# Minibinder variants against PqqD

The target is coenzyme PQQ biosynthesis protein PqqD from Pseudomonadota.

Target sequence: MQIRSVTISPDALFQEISGEGVILDLASSSYFGLDGVGVRLWQLLQSDSNLEAACQQLINEYEVDLEQLREDILTLVGQLSEAGLVIVE

Starting binder: MKIFPKLSKSSFSSFIEKPFKFEKDIQEELFKEAKKIIKDPESAAYYPAFEKLYSILEKAIKKGEIDEEDAYTFLTIIFNQFIKKIKKQ

Folding the sequences together gives this model.
Amino acid sequence: MQIRSVTISPDALFQEISGEGVILDLASSSYFGLDGVGVRLWQLLQSDSNLEAACQQLINEYEVDLEQLREDILTLVGQLSEAGLVIVE
Amino acid sequence: MKIFPKLSKSSFSSFIEKPFKFEKDIQEELFKEAKKIIKDPESAAYYPAFEKLYSILEKAIKKGEIDEEDAYTFLTIIFNQFIKKIKKQ
């Protein structure tokens, strides 16, 4: 299934500290860490839920194979969705 | 021409639960007070909730159950989110 949009939960509080990300989820009373390119992906999704647009922006910011990037993005989005931090459509 | 560095690792991002450690009962109390602050910032209840957060964290630090950096991280996230909410009102 092709993911078109990824909407960050309104209960997911994000803070970047020393280049890494911490997410506090008020809905589940849990907290999570995010690093690397995933921090940038989260920030892009904060401003635009369009996943393809986020992917195209990441290609402009990193030297990476497009097919590998899409697979990595889908894997991370799956983990975020399973944790209840995003809504996938 | 790209001005950003290439990905230096094969891994895209790490997504981990609990990037810093709180004991479960401490975490439950912290999130209980955090919800009072964030979910209803206009209520006078935010002041005693902040006081309780500080007290819980101070005791846990003195007992060696969490370190100061983790406590600071949690407080920073909650405080920044609270400030954002009251500024919008």
């Amino acid at each position: 299934m092709q993911i078109r949009s990824v909407t960050i939960s309104p209960d997911a509080l994000f803070q970047e500290i020393s280049g890494e990300g911490v997410i506090l989820d008020l809905a589940s009373s849990s907290y999570f860490g995010l690093d690397g390119v995933g921090v940038r992906l989260w920030q892009l999704l904060q401003s635009d839920s369009n996943l393809e647009a986020a992917c195209q922006q990441l290609i402009n910011e990193y030297e990476v194979d497009l097919e590998q990037l899409r697979e990595d993005i889908l894997t991370l989005v799956g983990q975020l969705s399973e944790a209840g931090l995003v809504i996938v459509e | 021409m790209k001005i950003f560095p290439k990905l230096s690792k094969s891994s895209f991002s790490s997504f981990i639960e609990k990037p810093f450690k709180f004991e479960k009962d401490i975490q439950e109390e912290l999130f209980k007070e955090a919800k009072k602050i964030i979910k209803d910032p206009e209520s006078a209840a935010y002041y005693p909730a902040f006081e309780k957060l500080y007290s819980i964290l101070e005791k846990a630090i003195k007992k060696g159950e969490i370190d100061e950096e983790d406590a600071y991280t949690f407080l920073t996230i909650i405080f920044n989110q609270f400030i954002k909410k009251i500024k919008k009102q």

All structures and binding changes described here are computed predictions, not lab measurements.

1. The first variant swaps F15T, E17L and F20D into the starting binder, which is the parent (the best design so far). Binder F15 lies against target F32, L34, L76, Q79, L80, A83 and L85, strand neighbor E17 touches target F32, and loop residue F20 covers target V22 and Y31. The variant is predicted to lose affinity. T15 only grazes the target, D20 has no steady contact, and binder residues 12 to 14 lose hydrogen bonds, although L17 adds one to the backbone of target G33. Removing two aromatic rings from hydrophobic surfaces probably outweighs that gain.

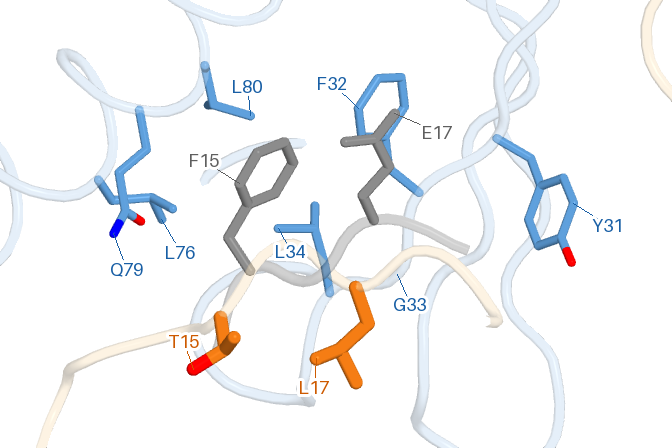
F15T and E17L near target F32, G33 and L34, with old side chains gray, new ones orange and target residues blue. Each close-up shows one of several predicted models, with close polar atoms joined by dashes; the text counts only contacts that most of the models share.

2. This variant combines I16V, F22V and A34L. Binder I16 pairs its backbone with target G33, loop residue F22 packs and hydrogen-bonds with target Y31, and A34 in helix 1 grazes target L26. The binder's predicted hold is much weaker. V16 keeps the backbone bond and L34 reaches target L26, but V22 loses steady contact and binder P19 leaves target Y31 and F32. Less cover over Y31 is a plausible cause, though no swap is isolated.

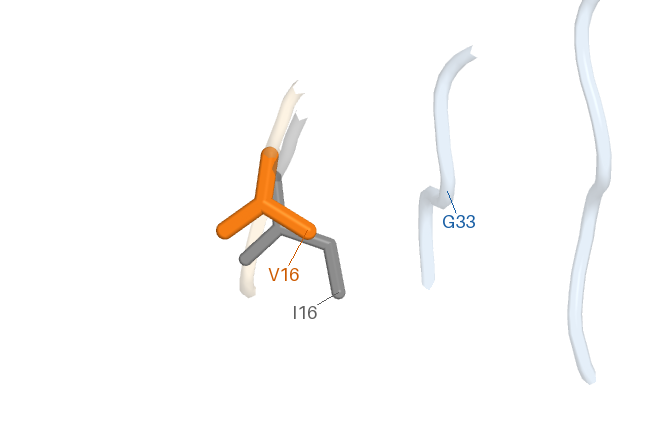
I16V beside target G33.

3. F4L, K6M and S13T alter the N-terminal loop. Binder F4 has no steady contact, K6 rests on target E63, and S13 hydrogen-bonds to the backbone of target D35. With these swaps, affinity is expected to fall. L4 finds target Y62, but M6 and T13 make no lasting contact, and the backbone bonds from binder F12 and S14 to target V37 and D35 are partly lost. The branched threonine may fit this closely bonded stretch less well.

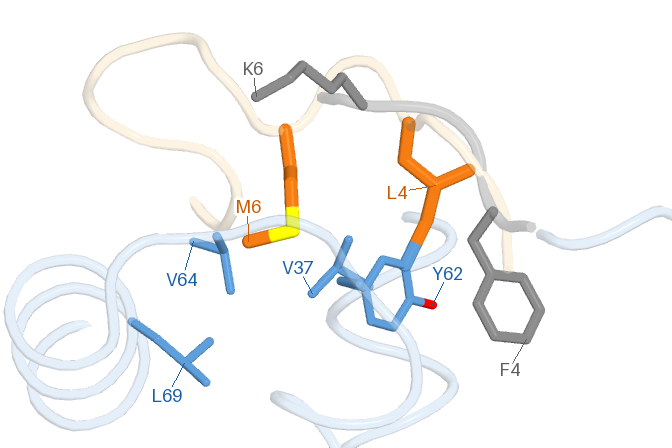
F4L and K6M near target V37, Y62, V64 and L69, with the old binder laid onto the new pose.

4. F31N replaces a helix 1 ring that spans target L24, L26, S29, S30 and Y31. The predicted effect on binding is strongly unfavorable. N31 reaches only target S29, with which it hydrogen-bonds, and binder P19 and I38 lose packing too. This single swap suggests that a small polar side chain cannot replace broad hydrophobic cover here.

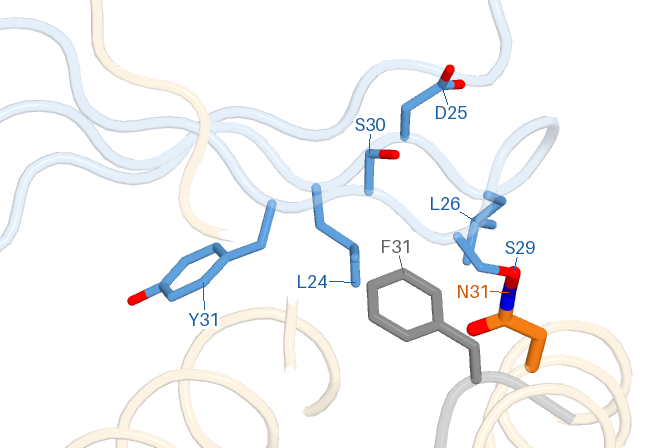
F31N against target L24, L26, S29, S30 and Y31.

5. K35E reverses a charge in helix 1, where the lysine lies along target L26 and hydrogen-bonds to target S29. The variant is predicted to lose affinity. E35 hardly reaches L26 and lacks the hydrogen bond, while binder P19 leaves target Y31 and F32. Glutamate probably offers the leucine less nonpolar surface, and its charge may suit this acidic target poorly.

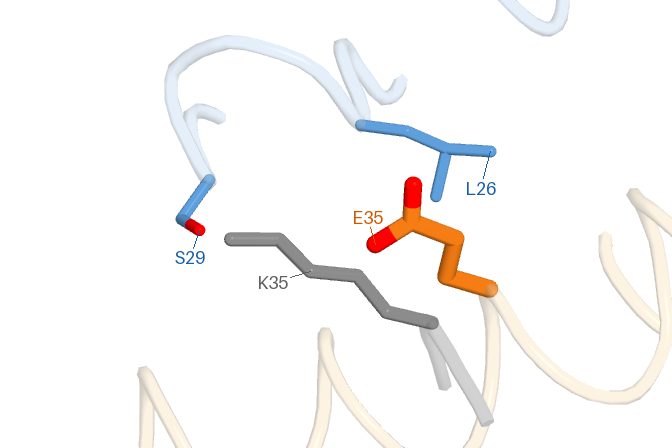
K35E beside target L26 and S29.

6. I77W enlarges a helix 4 residue that sits on target Q15, V22 and L24. The modelled hold on the target is much weaker. No reliable pose emerges, so the new contacts are unknown. The indole may simply be too large for the space between the helix and the target's strands.

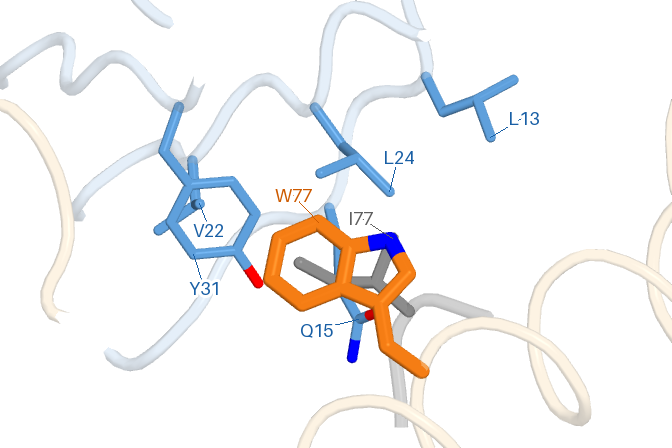
I77W near target Q15, V22 and L24.

7. This variant carries P19R, F20Y and I77V. In the binder's loop, P19 covers target Y31, F32 and G33, and F20 touches target V22 and Y31; I77 contacts target Q15, V22 and L24. With these swaps, affinity is expected to fall. R19 trades its packing for a hydrogen bond to target S30, and Y20 retains only packing on Y31. V77 keeps all of isoleucine's partners, so the loop swaps are the likelier cause.

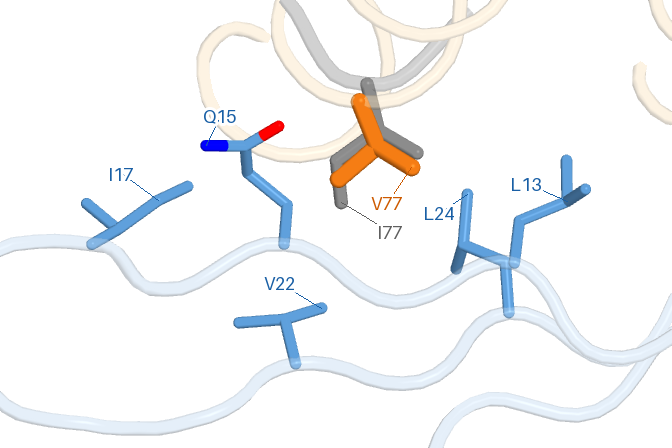
I77V against target Q15, V22 and L24.

8. F15I, F31I and K35I introduce isoleucines. Binder F15 occupies the patch around target F32 and L80, F31 spans the one around target L24 and L26, and K35 touches target L26 and S29. The predicted effect is strongly unfavorable. I15 loses target L34, L76, A83 and L85, I31 keeps only L26 and S29, and I35 has no steady partner. Hydrophobicity alone seems insufficient, since isoleucine lacks the reach of the residues it replaces.

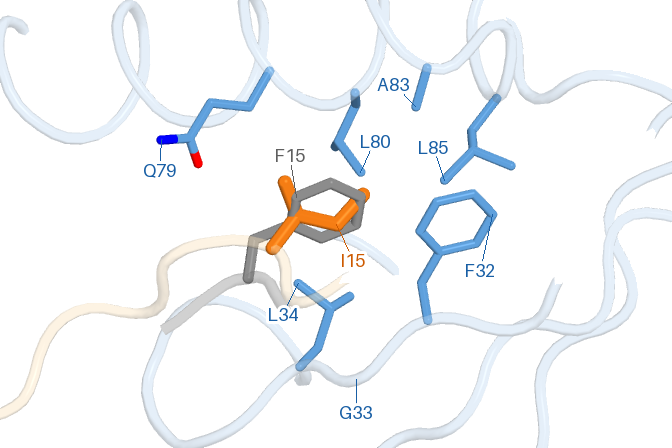
F15I near target F32, L34, Q79, L80, A83 and L85.

9. P5D, P19I and T73K come together. Binder P5 has no steady contact, P19 lies on target Y31, F32 and G33, and T73 in helix 4 touches target I17. The variant is predicted to keep about the parent's affinity and is not retained. I19 preserves proline's contacts and adds target V22, while neither D5 nor K73 settles on the target. The swaps may each matter little, or they may offset one another.

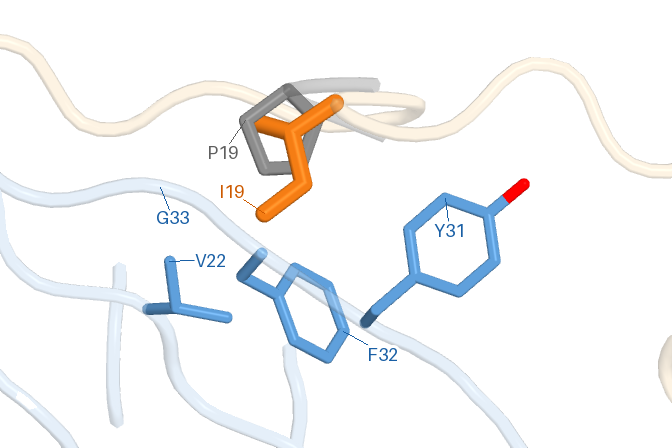
P19I over target V22, Y31, F32 and G33.

10. This variant has P5Q, F12M and F31L. Binder P5 is free of the target, F12 packs against target V37, L69, D72, I73 and L76, and F31 covers the patch around target L24 and L26. The predicted hold is much weaker, and the pose is too uncertain to read. Loss of the ring at 31 would fit variant 4, but the other swaps may contribute.

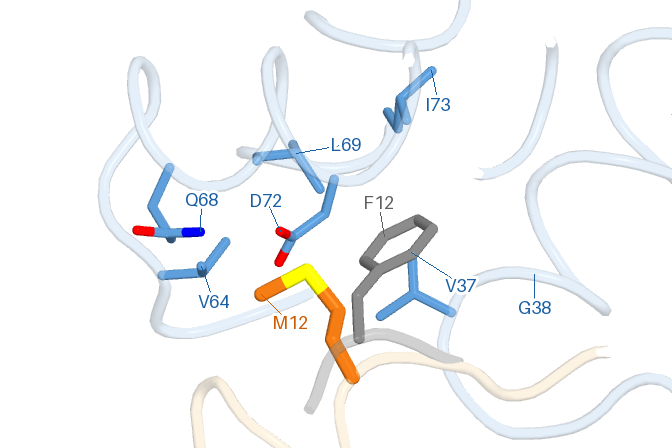
F12M near target V37, L69, D72 and I73.

11. A34T, F74R and Q81F change helices 1 and 4. Binder A34 grazes target L26, F74 rests on target L24, and Q81 touches target L13. With these swaps, affinity is expected to fall sharply. There is no trustworthy pose to explain this. Placing a charged arginine against the leucine is one plausible cost.

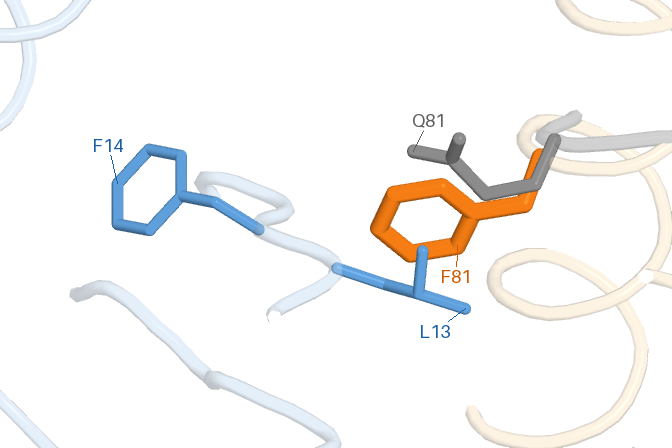
Q81F near target L13 and F14, with the variant laid onto the earlier design's pose.

12. S14K changes a loop residue whose backbone hydrogen-bonds with target D35. The predicted effect is essentially null, and the parent stays. K14 makes the same bonds and forms no salt bridge with the aspartate. The position appears to work through its backbone, which would leave the side chain fairly free.

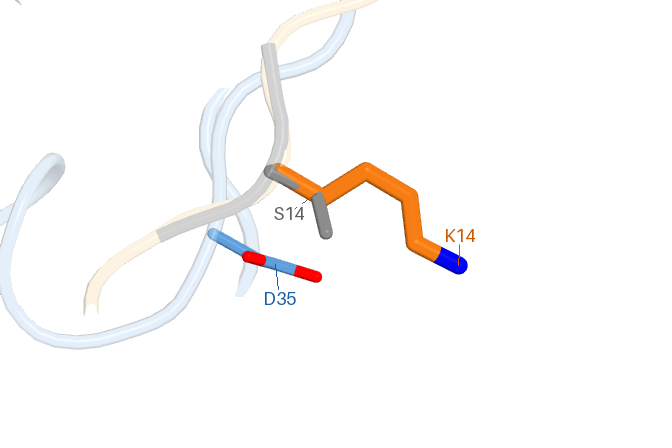
S14K beside target D35.

13. T73K is tried alone, replacing the helix 4 threonine that touches target I17. The variant is predicted to gain affinity and becomes the parent. K73 stays on I17, binder I77 now joins it, and binder P19 reaches target V22, although binder F12 and S14 each lose a hydrogen bond. Lysine's long aliphatic stem may improve packing here; no salt bridge appears. The other swaps in variant 9 may have masked this benefit.

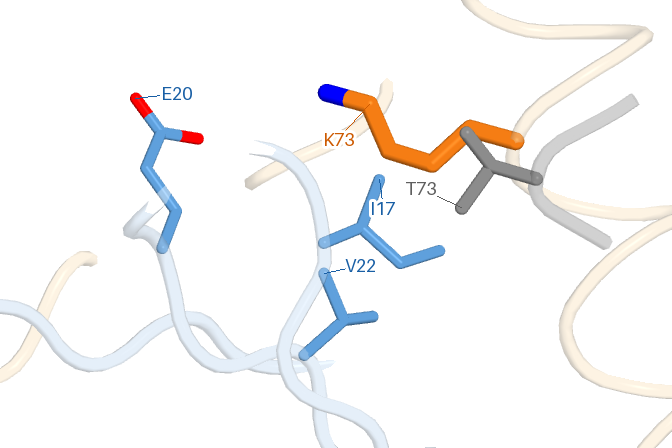
T73K near target I17, E20 and V22.

14. F12K, F20P and N80T are made on the new parent. Binder F12 packs on target V37, V64, L69 and D72, F20 covers target V22, L24 and Y31, and N80 grazes target Q15. The predicted hold is weaker. The pose shifts, K12 forms a salt bridge with target D72, and T80 packs on Q15, but P20 has no steady contact and binder P19 loses target V22 and F32. As in variant 1, removing the ring at 20 may be the cost.

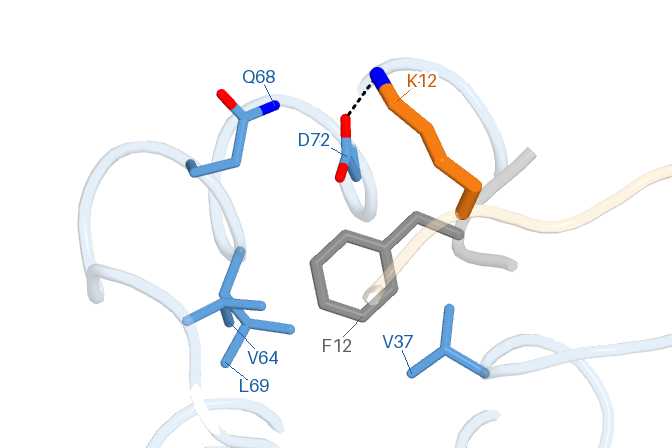
F12K near target V37, V64, L69 and D72.

15. This variant combines F4Y, F12D and I77V. Binder F4 touches target Y62, F12 occupies the site at target V37, V64, L69 and D72, and I77 lies on target Q15, I17, V22 and L24. With these swaps, affinity is expected to rise, and all three carry forward. D12 leaves the site and Y4 takes it over, adding a hydrogen bond to D72, while binder K2 pairs with the backbone of target E61. V77 loses only I17. Tyrosine plausibly suits a hydrophobic site with an acidic rim, but its contribution is not isolated.

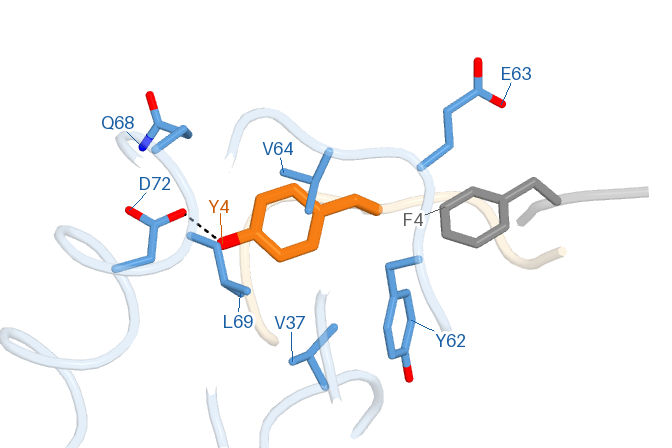
F4Y near target V37, Y62, V64, L69 and D72, with the old binder laid onto the new pose.

16. K21R, F31P and F74W are tried together. Binder K21 grazes target Y31, F31 spans target L24, L26 and S29 to Y31, and F74 rests on target L24. The predicted effect is strongly unfavorable, with no dependable pose. Proline removes the ring at 31 and probably distorts helix 1, while tryptophan at 74 may crowd the interface.

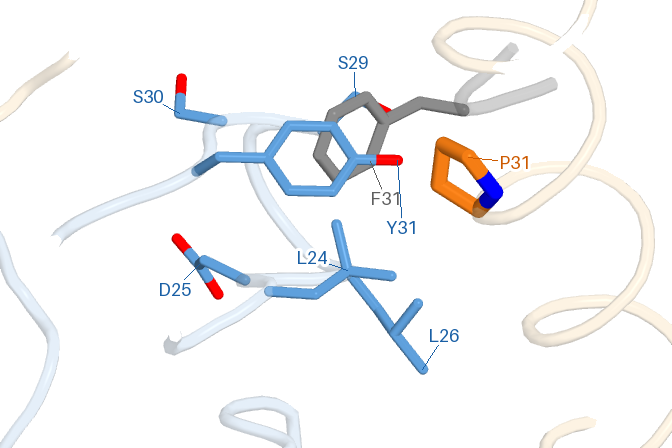
F31P near target L24, L26, S29, S30 and Y31.

17. This variant carries S14E, F31W and N80V. In the parent, S14 only grazes target Q79, F31 covers its usual patch, and N80 packs and hydrogen-bonds with target Q15. The variant is predicted to gain affinity and becomes the parent. W31 covers target L24, L26, S29 and S30, V80 packs on Q15, and E14 restores backbone bonds to target D35 despite their like charges. The pose shifts, with binder S8 and S11 engaging as M1 and K2 let go. The larger ring and restored bonds may both help, but the credit cannot be divided.

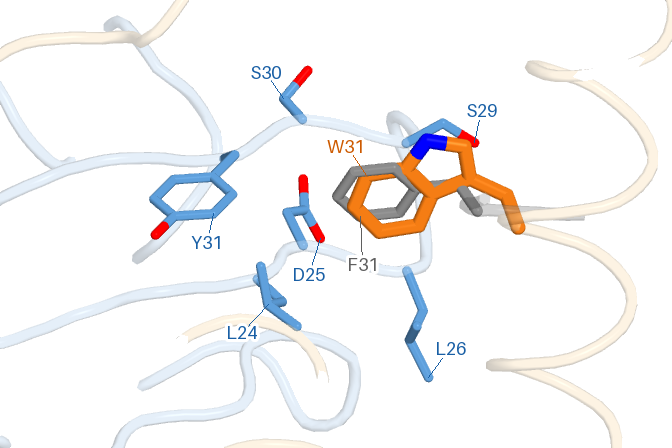
F31W against target L24, L26, S29 and S30.

18. D12R, S13A and K35L replace polar residues. Binder D12 bonds to the backbone of target V37 and sits near the like-charged D72, S13 bonds to the backbone of target D35 and G38, and K35 packs and hydrogen-bonds with target L26. The predicted hold is about unchanged, so the parent stays. R12 keeps the backbone bond, A13 packs on target L76, and L35 stays on L26. Nonpolar contact and relief of the charge clash may offset the lost hydrogen bonds.

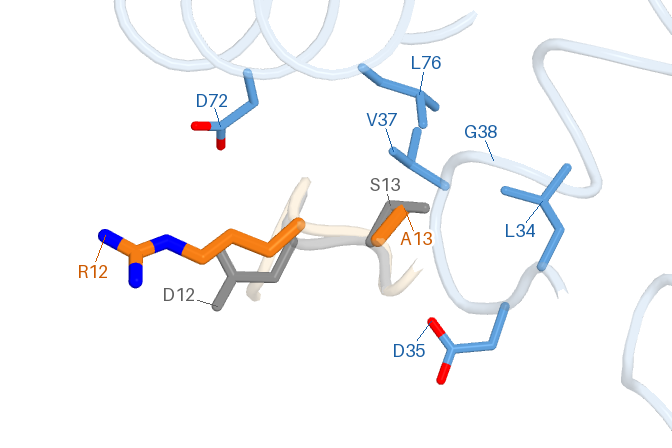
S13A and D12R near target D35, V37, G38, D72 and L76.

19. This variant has M1Q, K6Y and F74V. Binder M1 has no steady contact, K6 grazes target E61 and E63, and F74 packs on target L24 and Y31. With these swaps, affinity is expected to fall sharply. The pose shifts and Y6 enters the site around target V37 and D72, as Y4 did in variant 15, while binder S8 and S11 lose contacts. V74 keeps only L24. The smaller side chain at 74 or the rearranged loop could be responsible; the contacts do not settle which.

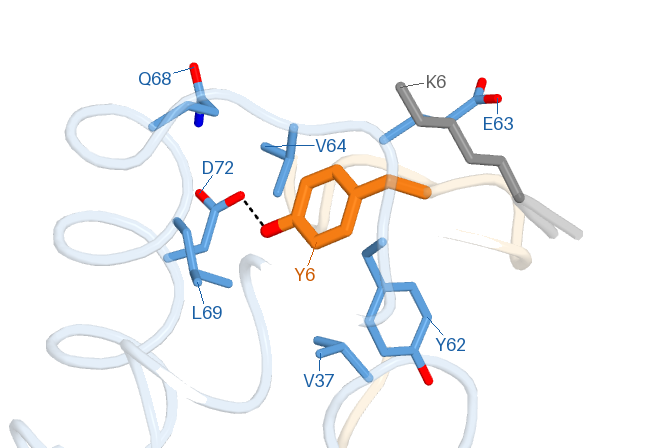
K6Y near target V37, Y62, V64, L69 and D72, with the old binder laid onto the new pose.

The best design is variant 17, which carries F4Y, F12D, S14E, F31W, T73K, I77V and N80V. It has a confidently modelled interface and is predicted to bind far better than the starting binder.

Final binder: MKIYPKLSKSSDSEFIEKPFKFEKDIQEELWKEAKKIIKDPESAAYYPAFEKLYSILEKAIKKGEIDEEDAYKFLTVIFVQFIKKIKKQ

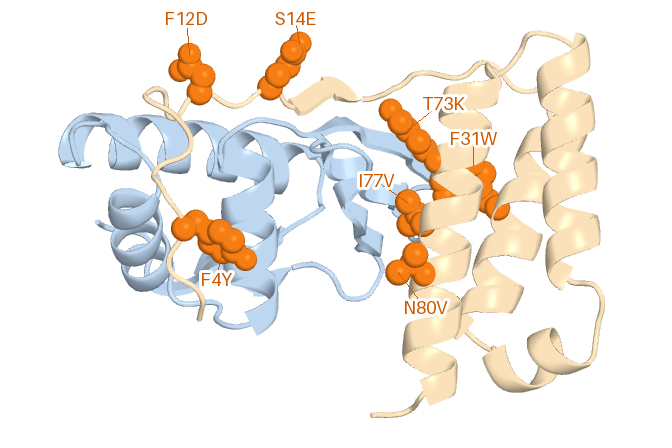
The final complex, with the target pale blue, the binder pale orange and side chains that differ from the start as orange spheres.

Against this target, the predictions favor a large aromatic residue at binder position 31, over target L24 and L26, and phenylalanine at 15, on the patch around target F32 and L80. They also favor keeping phenylalanine at 20 and 74 near target Y31, although positions 15, 20 and 74 change only alongside other swaps. Helix 4 does best with lysine at 73 against target I17 and a compact isoleucine or valine at 77 against target V22 and L24. Position 35 suits a side chain that reaches target L26, such as lysine or leucine.

Binder residues 12 to 18 supply backbone hydrogen bonds to target V37, D35, G33 and Y31, and positions 12 and 14 tolerate either charge. The site around target V37 and D72 accepts different occupants. Binder S11 holds it in the final model, where Y4 makes no steady contact, so a ring there is not required. The predictions argue against small or polar residues at 31, glutamate at 35, tryptophan at 77, and giving up broad aromatic cover for an isolated hydrogen bond or salt bridge.